# A nanobody against a DUF6416 domain-containing protein

The starting design was a 118-residue nanobody modelled against helices and adjoining loops of its target, a DUF6416 domain-containing protein. All structures here were computed, and every statement about binding is a prediction drawn from those models rather than a measurement.

Target sequence: MATTHMDDDDELWSNHDGGSGHDEPPPWQPGDRGRALTYWDTLDDTGRRVHGYLFADPGRRISGSEIVAELDLDPSGTKNAAKVMSGSLNRAGAAGAAAGRCYPYRWWKTPDGTVYAVKYEMAEIFSVALSL

Starting nanobody: QVKLEESGGGLVQAGGSLRLSCAASGSVSSINVVGWFRQAPGKEREFVADITVVTGRTYYADSVKGRFTIYRDNYKNTVYLQMNSLKPEDTAVYYCNAFVSSERAEYWGQGTQVTVSS

In silico complex, binder last:
């Protein structure tokens, strides 16, 4: 199965580099539409744009460099993409805490930089909550 | 304004079946998702199943997969929950829930009791 997109059951989801320890808030559930609104409302505008980019193409692991370029998050072109992404997602921790849920995205460190993805289920929860 | 009315609850022996109904009225064309939550005494309300109105896509809690089926009657504005192979652990008040994205709001029914005897 050589596809460009991971199914929600792909084993790569268990192999991510993001916080999966026992201190992580609970995972999202299909009925979490109210929590999705709380999460979204706690983000800043930049965080919402990054999340929207991920939700628009679920299952694809998207490089931080692509996100920074496509959303013009570093207009000067002088910054490190990982640093720009960390800054762009700086509200995600507080948003997760407010919603009582873990990050809706996952990430993997690769030799060419960090990549980010969301599951199809996650995109659906937010799409319905936000009328996307 | 959306109003939800549940029916079909009752007492049933373990292994039995029930079908719950959730009839929606009011601004029904605005509803994006209809589903079921349940609450047992001393526990928090938990998700059971839902169906996305436009796509017909369904989702289930792990505890009910393979036993419960949610489906919609398109012209009656009614969503059903067929509950098979019922267990005492399924005993709860079952609440219908509708999500209206344009209002960023949820609507809840009054609940219907399901009691599964061992």
């Amino acid at each position: 199965m050589a596809t460009t997109h991971m199914d929600d059951d792909d084993e790569l989801w268990s192999n991510h580099d993001g916080g999966s320890g026992h201190d992580e808030p609970p995972p999202w559930q299909p009925g979490d539409r109210g929590r999705a609104l709380t999460y979204w409302d706690t983000l800043d505008d930049t965080g919402r744009r990054v999340h929207g980019y991920l939700f628009a193409d679920p299952g694809r692991r998207i490089s931080g460099s692509e996100i920074v370029a496509e959303l013009d998050l570093d207009p000067s072109g002088t910054k490190n993409a990982a640093k720009v992404m960390s800054g762009s997602l700086n509200r995600a921790g507080a948003a997760g805490a407010a919603a009582g849920r873990c990050y809706p995205y996952r990430w993997w460190k690769t030799p060419d930089g960090t990549v980010y993805a969301v599951k199809y289920e996650m995109a659906e929860i937010f799409s319905v909550a936000l009328s996307l | 304004q959306v109003k939800l009315e549940e029916s079909g609850g009752g007492l049933v022996q373990a292994g039995g079946s029930l079908r719950l109904s959730c009839a929606a009225s009011g601004s029904v064309s605005s509803i994006n998702v209809v589903g079921w939550f349940r609450q047992a005494p001393g526990k928090e309300r938990e998700f059971v199943a839902d169906i996305t109105v436009v796509t017909g896509r369904t989702y289930y809690a792990d505890s009910v997969k393979g036993r419960f089926t949610i489906y919609r009657d398109n012209y009656k504005n009614t969503v059903y929950l067929q509950m098979n192979s019922l267990k005492p652990e399924d005993t709860a008040v079952y609440y219908c829930n509708a999500f209206v994205s344009s209002e960023r709001a949820e609507y809840w029914g009054q609940g219907t009791q399901v009691t599964v005897s061992s």

Residues are numbered sequentially along each chain, not by an antibody scheme. The binder's framework residues Phe37 and Phe47 covered the target's Pro30–Gly31 loop. In CDR2, Asp50 and Arg57 formed salt bridges with target Arg33 and Glu124, respectively. In CDR3, Phe99 lay across target Arg33, Leu37, Val128 and Ala129, while Arg104 paired with target Asp41. Each mutant was built from, and compared with, the best design so far, called the reference.

## V33A + T52I

V33A + T52I was predicted to improve binding greatly and became the reference. Shortening binder Val33 to alanine loosened its contact with target Arg33 and Val128. Binder Thr52 had only grazed target Glu124, whereas isoleucine rested against Val128, plausibly a good hydrophobic match. Binder Tyr59 also reached target Glu121.

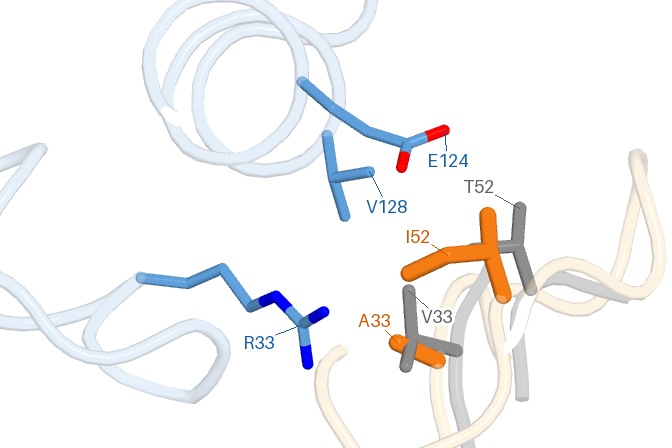
V33A and T52I, with old side chains gray, new ones orange, and target Arg33, Glu124 and Val128 blue. In every panel, a dashed line is a polar contact in that particular model; only those that persist from model to model count as bonds in the text.

## V34T + R57H

V34T + R57H was computed to be favorable, and both mutations were carried forward. Binder position 34 had no lasting target contact as either residue. Histidine at 57 exchanged arginine's salt bridge to target Glu124 for a hydrogen bond while staying against it, suggesting that this charge pair was dispensable.

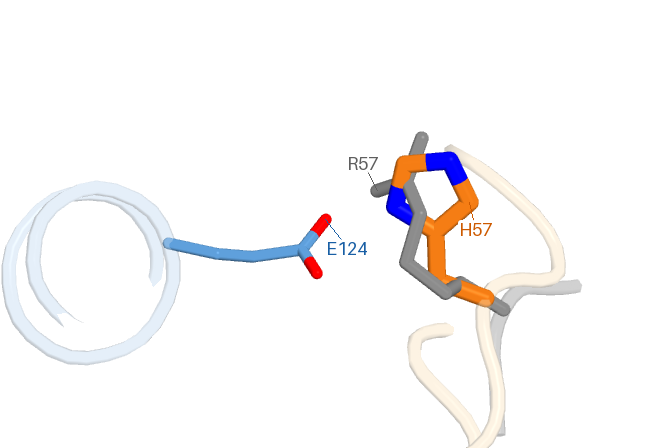
R57H beside target Glu124.

## A33V + V54A

A33V + V54A gave a poorer predicted binder. The restored valine pressed on target Arg33, but binder Ile52 lost its packing with target Val128, and binder His57 with Glu124. Since position 54 stayed off the target, added bulk at 33 was the likelier cause.

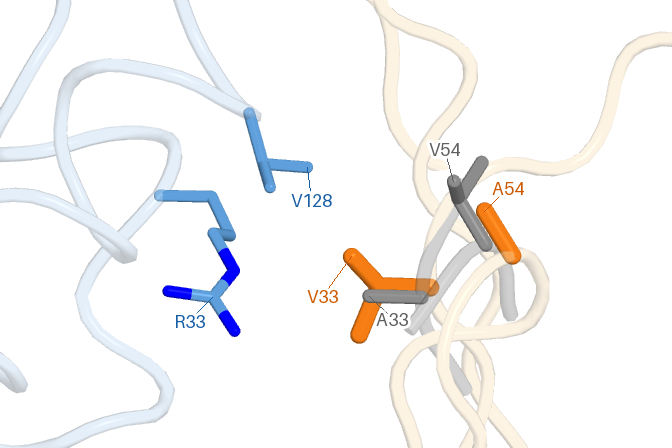
A33V and V54A with target Arg33 and Val128.

## N32Y + F99S

N32Y + F99S was predicted to impair binding severely, and no reliable complex emerged. Binder Asn32 had merely brushed target Val128, whereas Phe99 had covered a largely nonpolar patch. Serine was probably too small and polar to replace that ring, although the new tyrosine may have contributed.

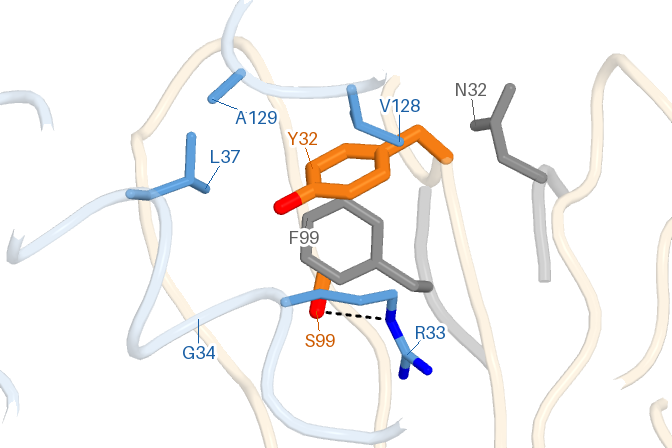
F99S and N32Y with target Arg33, Leu37, Val128 and Ala129.

## A33Y + N97H

A33Y + N97H was computed to be highly unfavorable. Binder Ala33 and Asn97 had both sat just within reach of target Arg33. Two rings may have overcrowded that space, but the mutant's placement was too uncertain to show this.

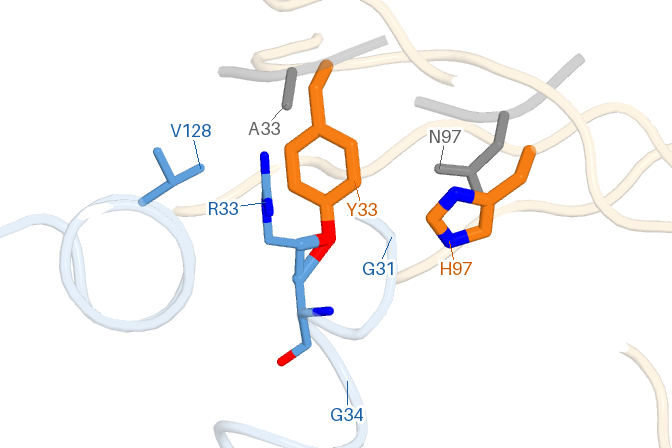
A33Y and N97H with target Gly31, Arg33, Gly34 and Val128.

## Y59R + S101T

Y59R + S101T was predicted to be neutral, so the reference stood. Arginine replaced tyrosine's hydrogen bond and packing at target Glu124 with salt bridges to Glu121 and Glu124. Threonine kept serine's bond to the target's Val128 backbone and added contact with Leu130. Gains and losses may have cancelled.

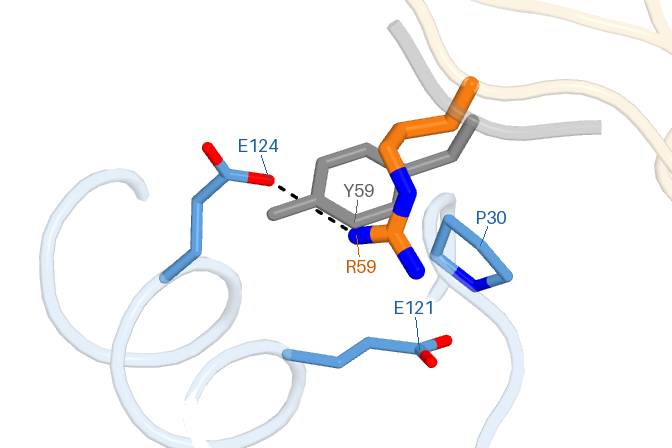
Y59R with target Pro30, Glu121 and Glu124.

## I52L + Y59L

I52L + Y59L produced a much poorer predicted binder. Binder Leu52 retained target Val128 but lost Glu124, and binder Leu59 retained Pro30 but lost both glutamates. Leucine lacks tyrosine's reach and hydroxyl, which probably mattered on this acidic helix.

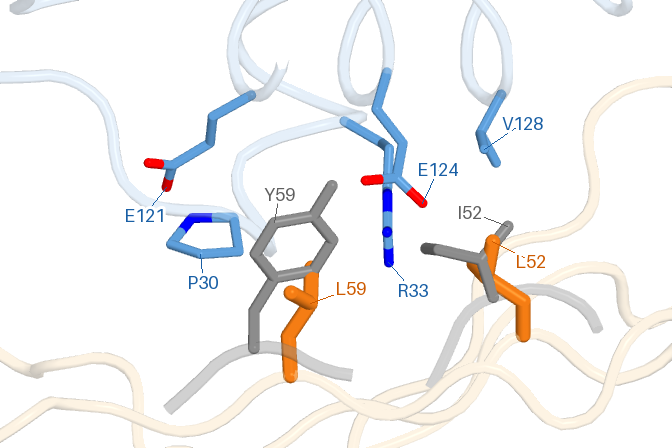
Y59L and I52L with target Pro30, Glu121, Glu124 and Val128.

## Y59R + R104L

Y59R + R104L was predicted to be strongly deleterious, with no dependable binding geometry. Leucine could not reproduce the salt bridge from binder Arg104 to target Asp41. Because Y59R had been tolerated alongside S101T, suspicion fell mainly on that lost charge.

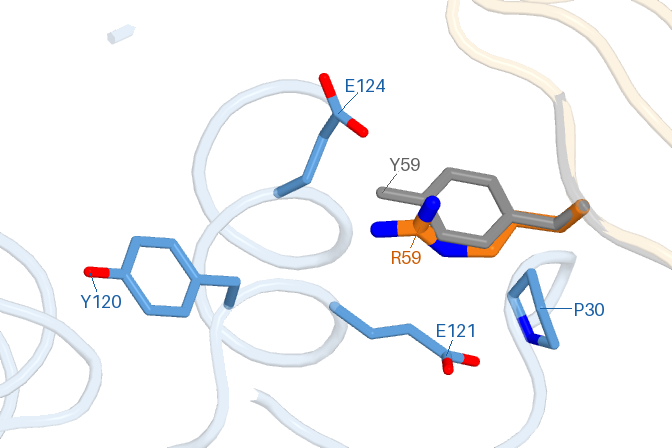
Y59R laid onto the reference pose, with target Pro30, Tyr120, Glu121 and Glu124.

## Y59R + F99L

Y59R + F99L was computed to be very unfavorable, despite new hydrogen bonds elsewhere. The smaller binder Leu99 no longer reached target Leu37. This time binder Arg59 missed the glutamates, bonding to the target's Pro30 backbone and approaching its Arg33, where like charges may have repelled.

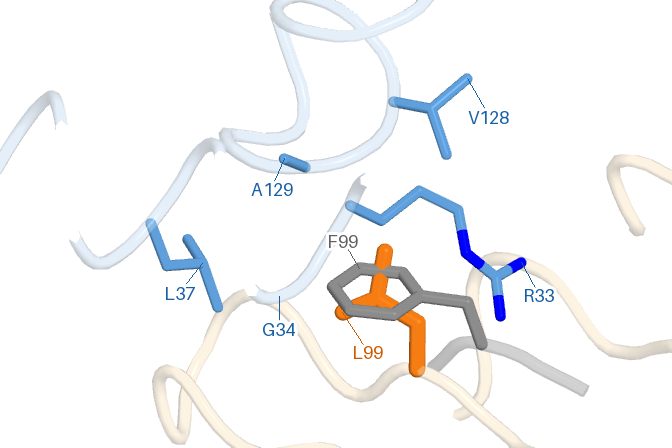
F99L with target Arg33, Leu37, Val128 and Ala129.

## H57F + F99Y

H57F + F99Y was predicted to impair binding greatly. Binder Tyr99 preserved phenylalanine's contacts and added a hydrogen bond to the target's Ala129 backbone. However, binder Phe57 lost histidine's hold on target Glu124, and its neighbours Ile52 and Tyr59 also lost packing. The CDR2 losses apparently outweighed the gain.

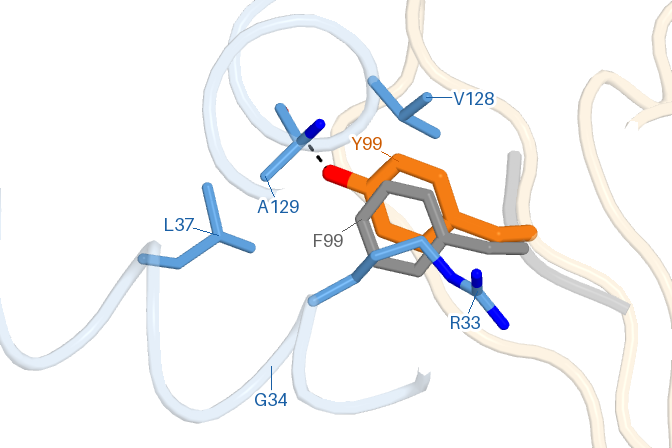
F99Y with target Arg33, Leu37, Val128 and Ala129.

## T34I + I52V

T34I + I52V yielded a better predicted binder, which became the reference. Valine at 52 lay against target Glu124 and Val128 as isoleucine had, while binder position 34 remained outside the interface. Binder Phe47 lost contact with target Gln29. These contacts did not explain the improvement.

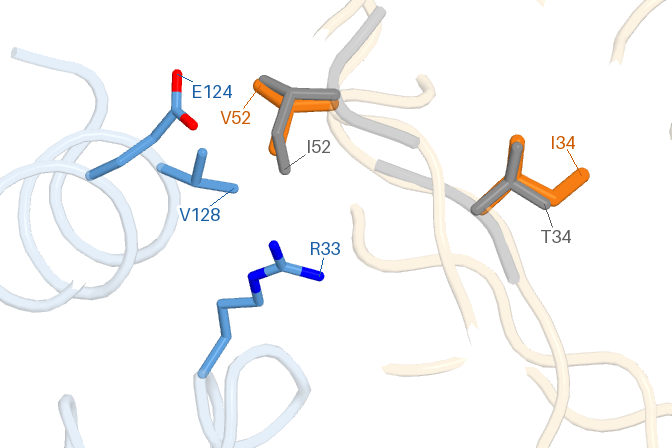
I52V and T34I with target Arg33, Glu124 and Val128.

## T55L + F99Y

T55L + F99Y was predicted to be deleterious. Leucine removed the hydrogen bond from binder Thr55 to target Glu124. Binder Tyr99 again bonded to the target's Ala129 backbone but now lost Leu37, and binder Arg104 lost its salt bridge to Asp41. The new bond seemed insufficient compensation.

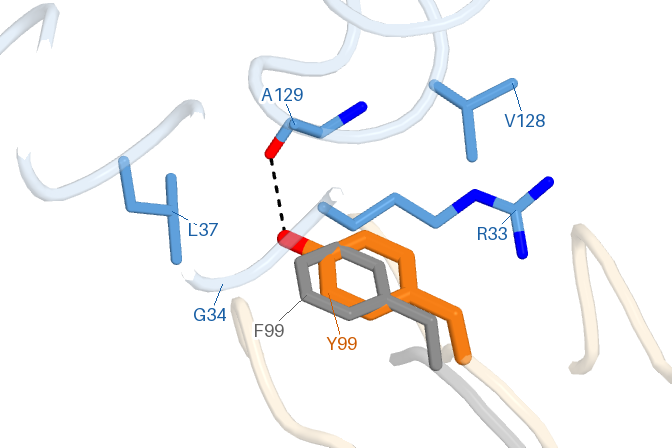
F99Y near target Arg33, Gly34, Leu37, Val128 and Ala129.

## N32V + V52E

N32V + V52E was computed to be strongly unfavorable. Binder position 32 still only skimmed target Val128. Glutamate at 52 gained a salt bridge to target Arg33, but left Val128 and placed negative charge beside Glu124. Repulsion may explain why binder Thr55 and His57 both lost their bonds to that residue.

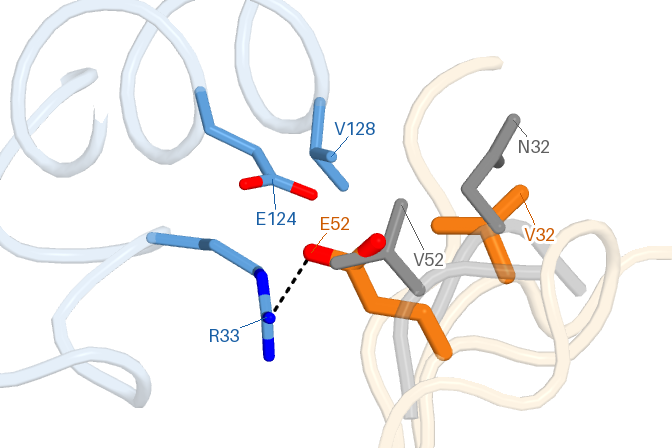
V52E and N32V with target Arg33, Glu124 and Val128.

## D50N + T55Y

D50N + T55Y made a far poorer predicted binder. Neutral asparagine gave up the salt bridge to target Arg33, and bulky tyrosine lost threonine's hydrogen bond to target Glu124. Both retained only glancing contact, and either loss could have been responsible.

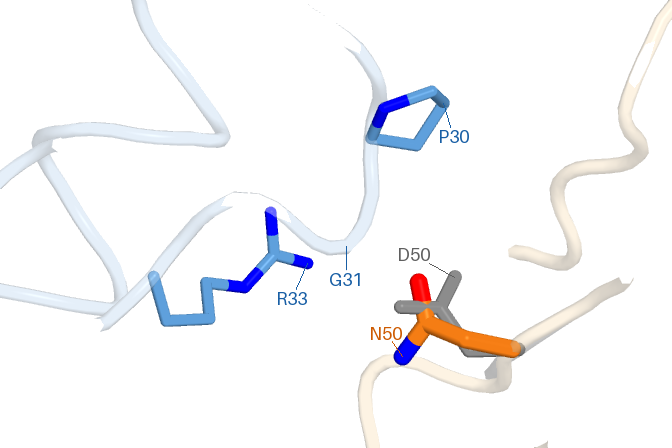
D50N with target Pro30, Gly31 and Arg33.

## V52I + H57I

V52I + H57I was predicted to impair binding. Binder Ile52 kept only target Val128, while Ile57 disengaged and Thr55 lost its bond to target Glu124. Isoleucine at 52 had served in earlier references, so losing the polar histidine plausibly contributed.

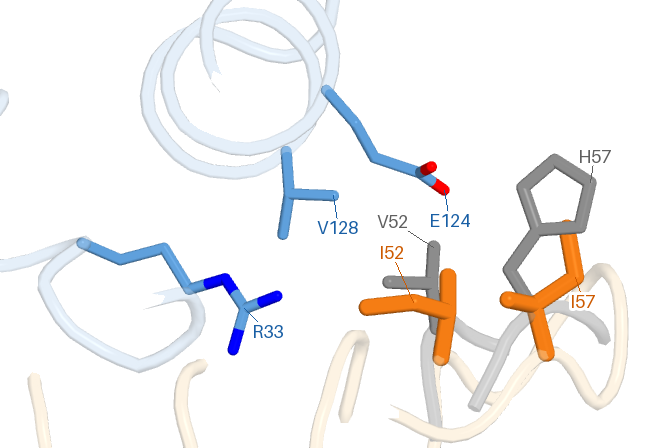
V52I and H57I with target Arg33, Glu124 and Val128.

## H57K + R104M

H57K + R104M was predicted to be severely deleterious. Lysine formed a salt bridge with target Glu124, but binder Val52 and Thr55 lost their contacts there. Methionine preserved arginine's packing against target Leu37 without pairing with Asp41, again suggesting that charge mattered at binder position 104.

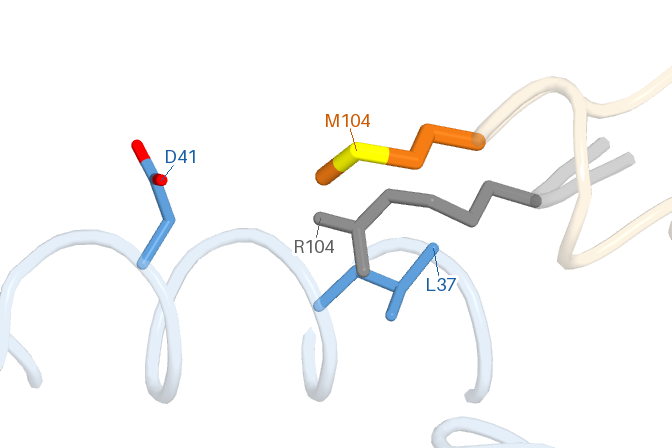
R104M with target Leu37 and Asp41.

## Y59K + E106Q

Y59K + E106Q was computed to be unfavorable. Despite its positive charge, binder Lys59 engaged neither target glutamate and kept only Pro30. Binder position 106 lost just a faint contact with target Gly31, making the missing tyrosine the more plausible cause.

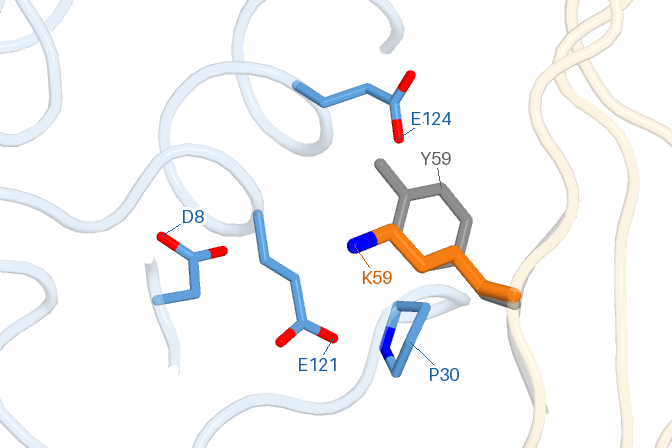
Y59K with target Asp8, Pro30, Glu121 and Glu124.

## H57N + Y59F

H57N + Y59F was a much poorer predicted binder. Asparagine scarcely reached target Glu124, while phenylalanine kept packing there but lost tyrosine's hydrogen bond and its contact with Glu121. Binder Thr55 and Ser101 also lost their hydrogen bonds, suggesting that the disturbance spread.

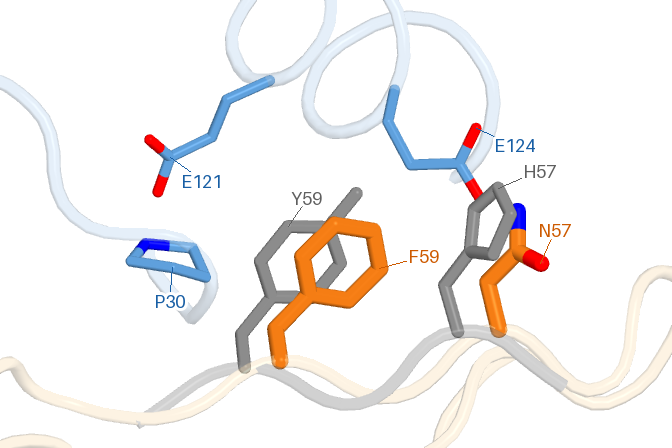
Y59F and H57N with target Pro30, Glu121 and Glu124.

## The final design

The best design was the T34I + I52V mutant, which carried V33A + V34I + T52V + R57H relative to the start. It was a far better predicted binder than the starting nanobody, with a confidently modelled interface.

Final sequence: QVKLEESGGGLVQAGGSLRLSCAASGSVSSINAIGWFRQAPGKEREFVADIVVVTGHTYYADSVKGRFTIYRDNYKNTVYLQMNSLKPEDTAVYYCNAFVSSERAEYWGQGTQVTVSS

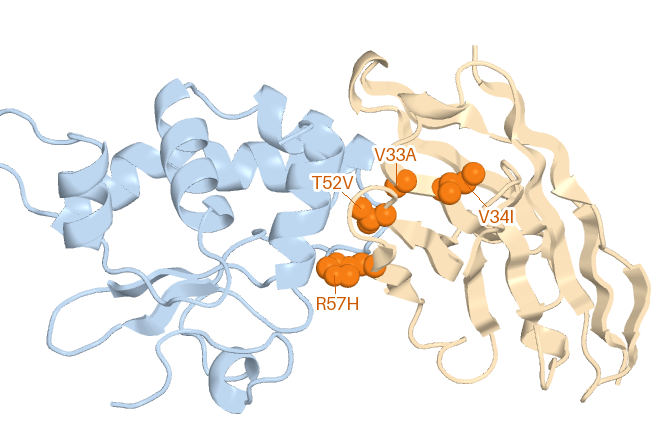
The final complex, with the target pale blue, the binder pale orange and side chains that differ from the start as orange spheres.

## What this target wants from a binder

Because mutations came in pairs, preferences at single positions remain inferences. The predictions favored Phe99 on the target patch formed by Arg33, Leu37, Val128 and Ala129, supported by two charge pairs: binder Asp50 with target Arg33, and binder Arg104 with target Asp41. Binder Phe37 and Phe47 covered the target's Pro30–Gly31 loop, and binder Ser101 bonded to the Val128 backbone.

Around target Glu124, the predictions favored hydrogen bonds from binder Thr55, His57 and Tyr59, together with a compact hydrophobic Val52 and a small Ala33. Positive charge at 57 or 59 brought no evident advantage. The changes they disfavored were bulk at binder position 33, an acid at 52, a smaller residue at 99, neutralizing either salt bridge, and removing the hydrogen-bond donors around target Glu124.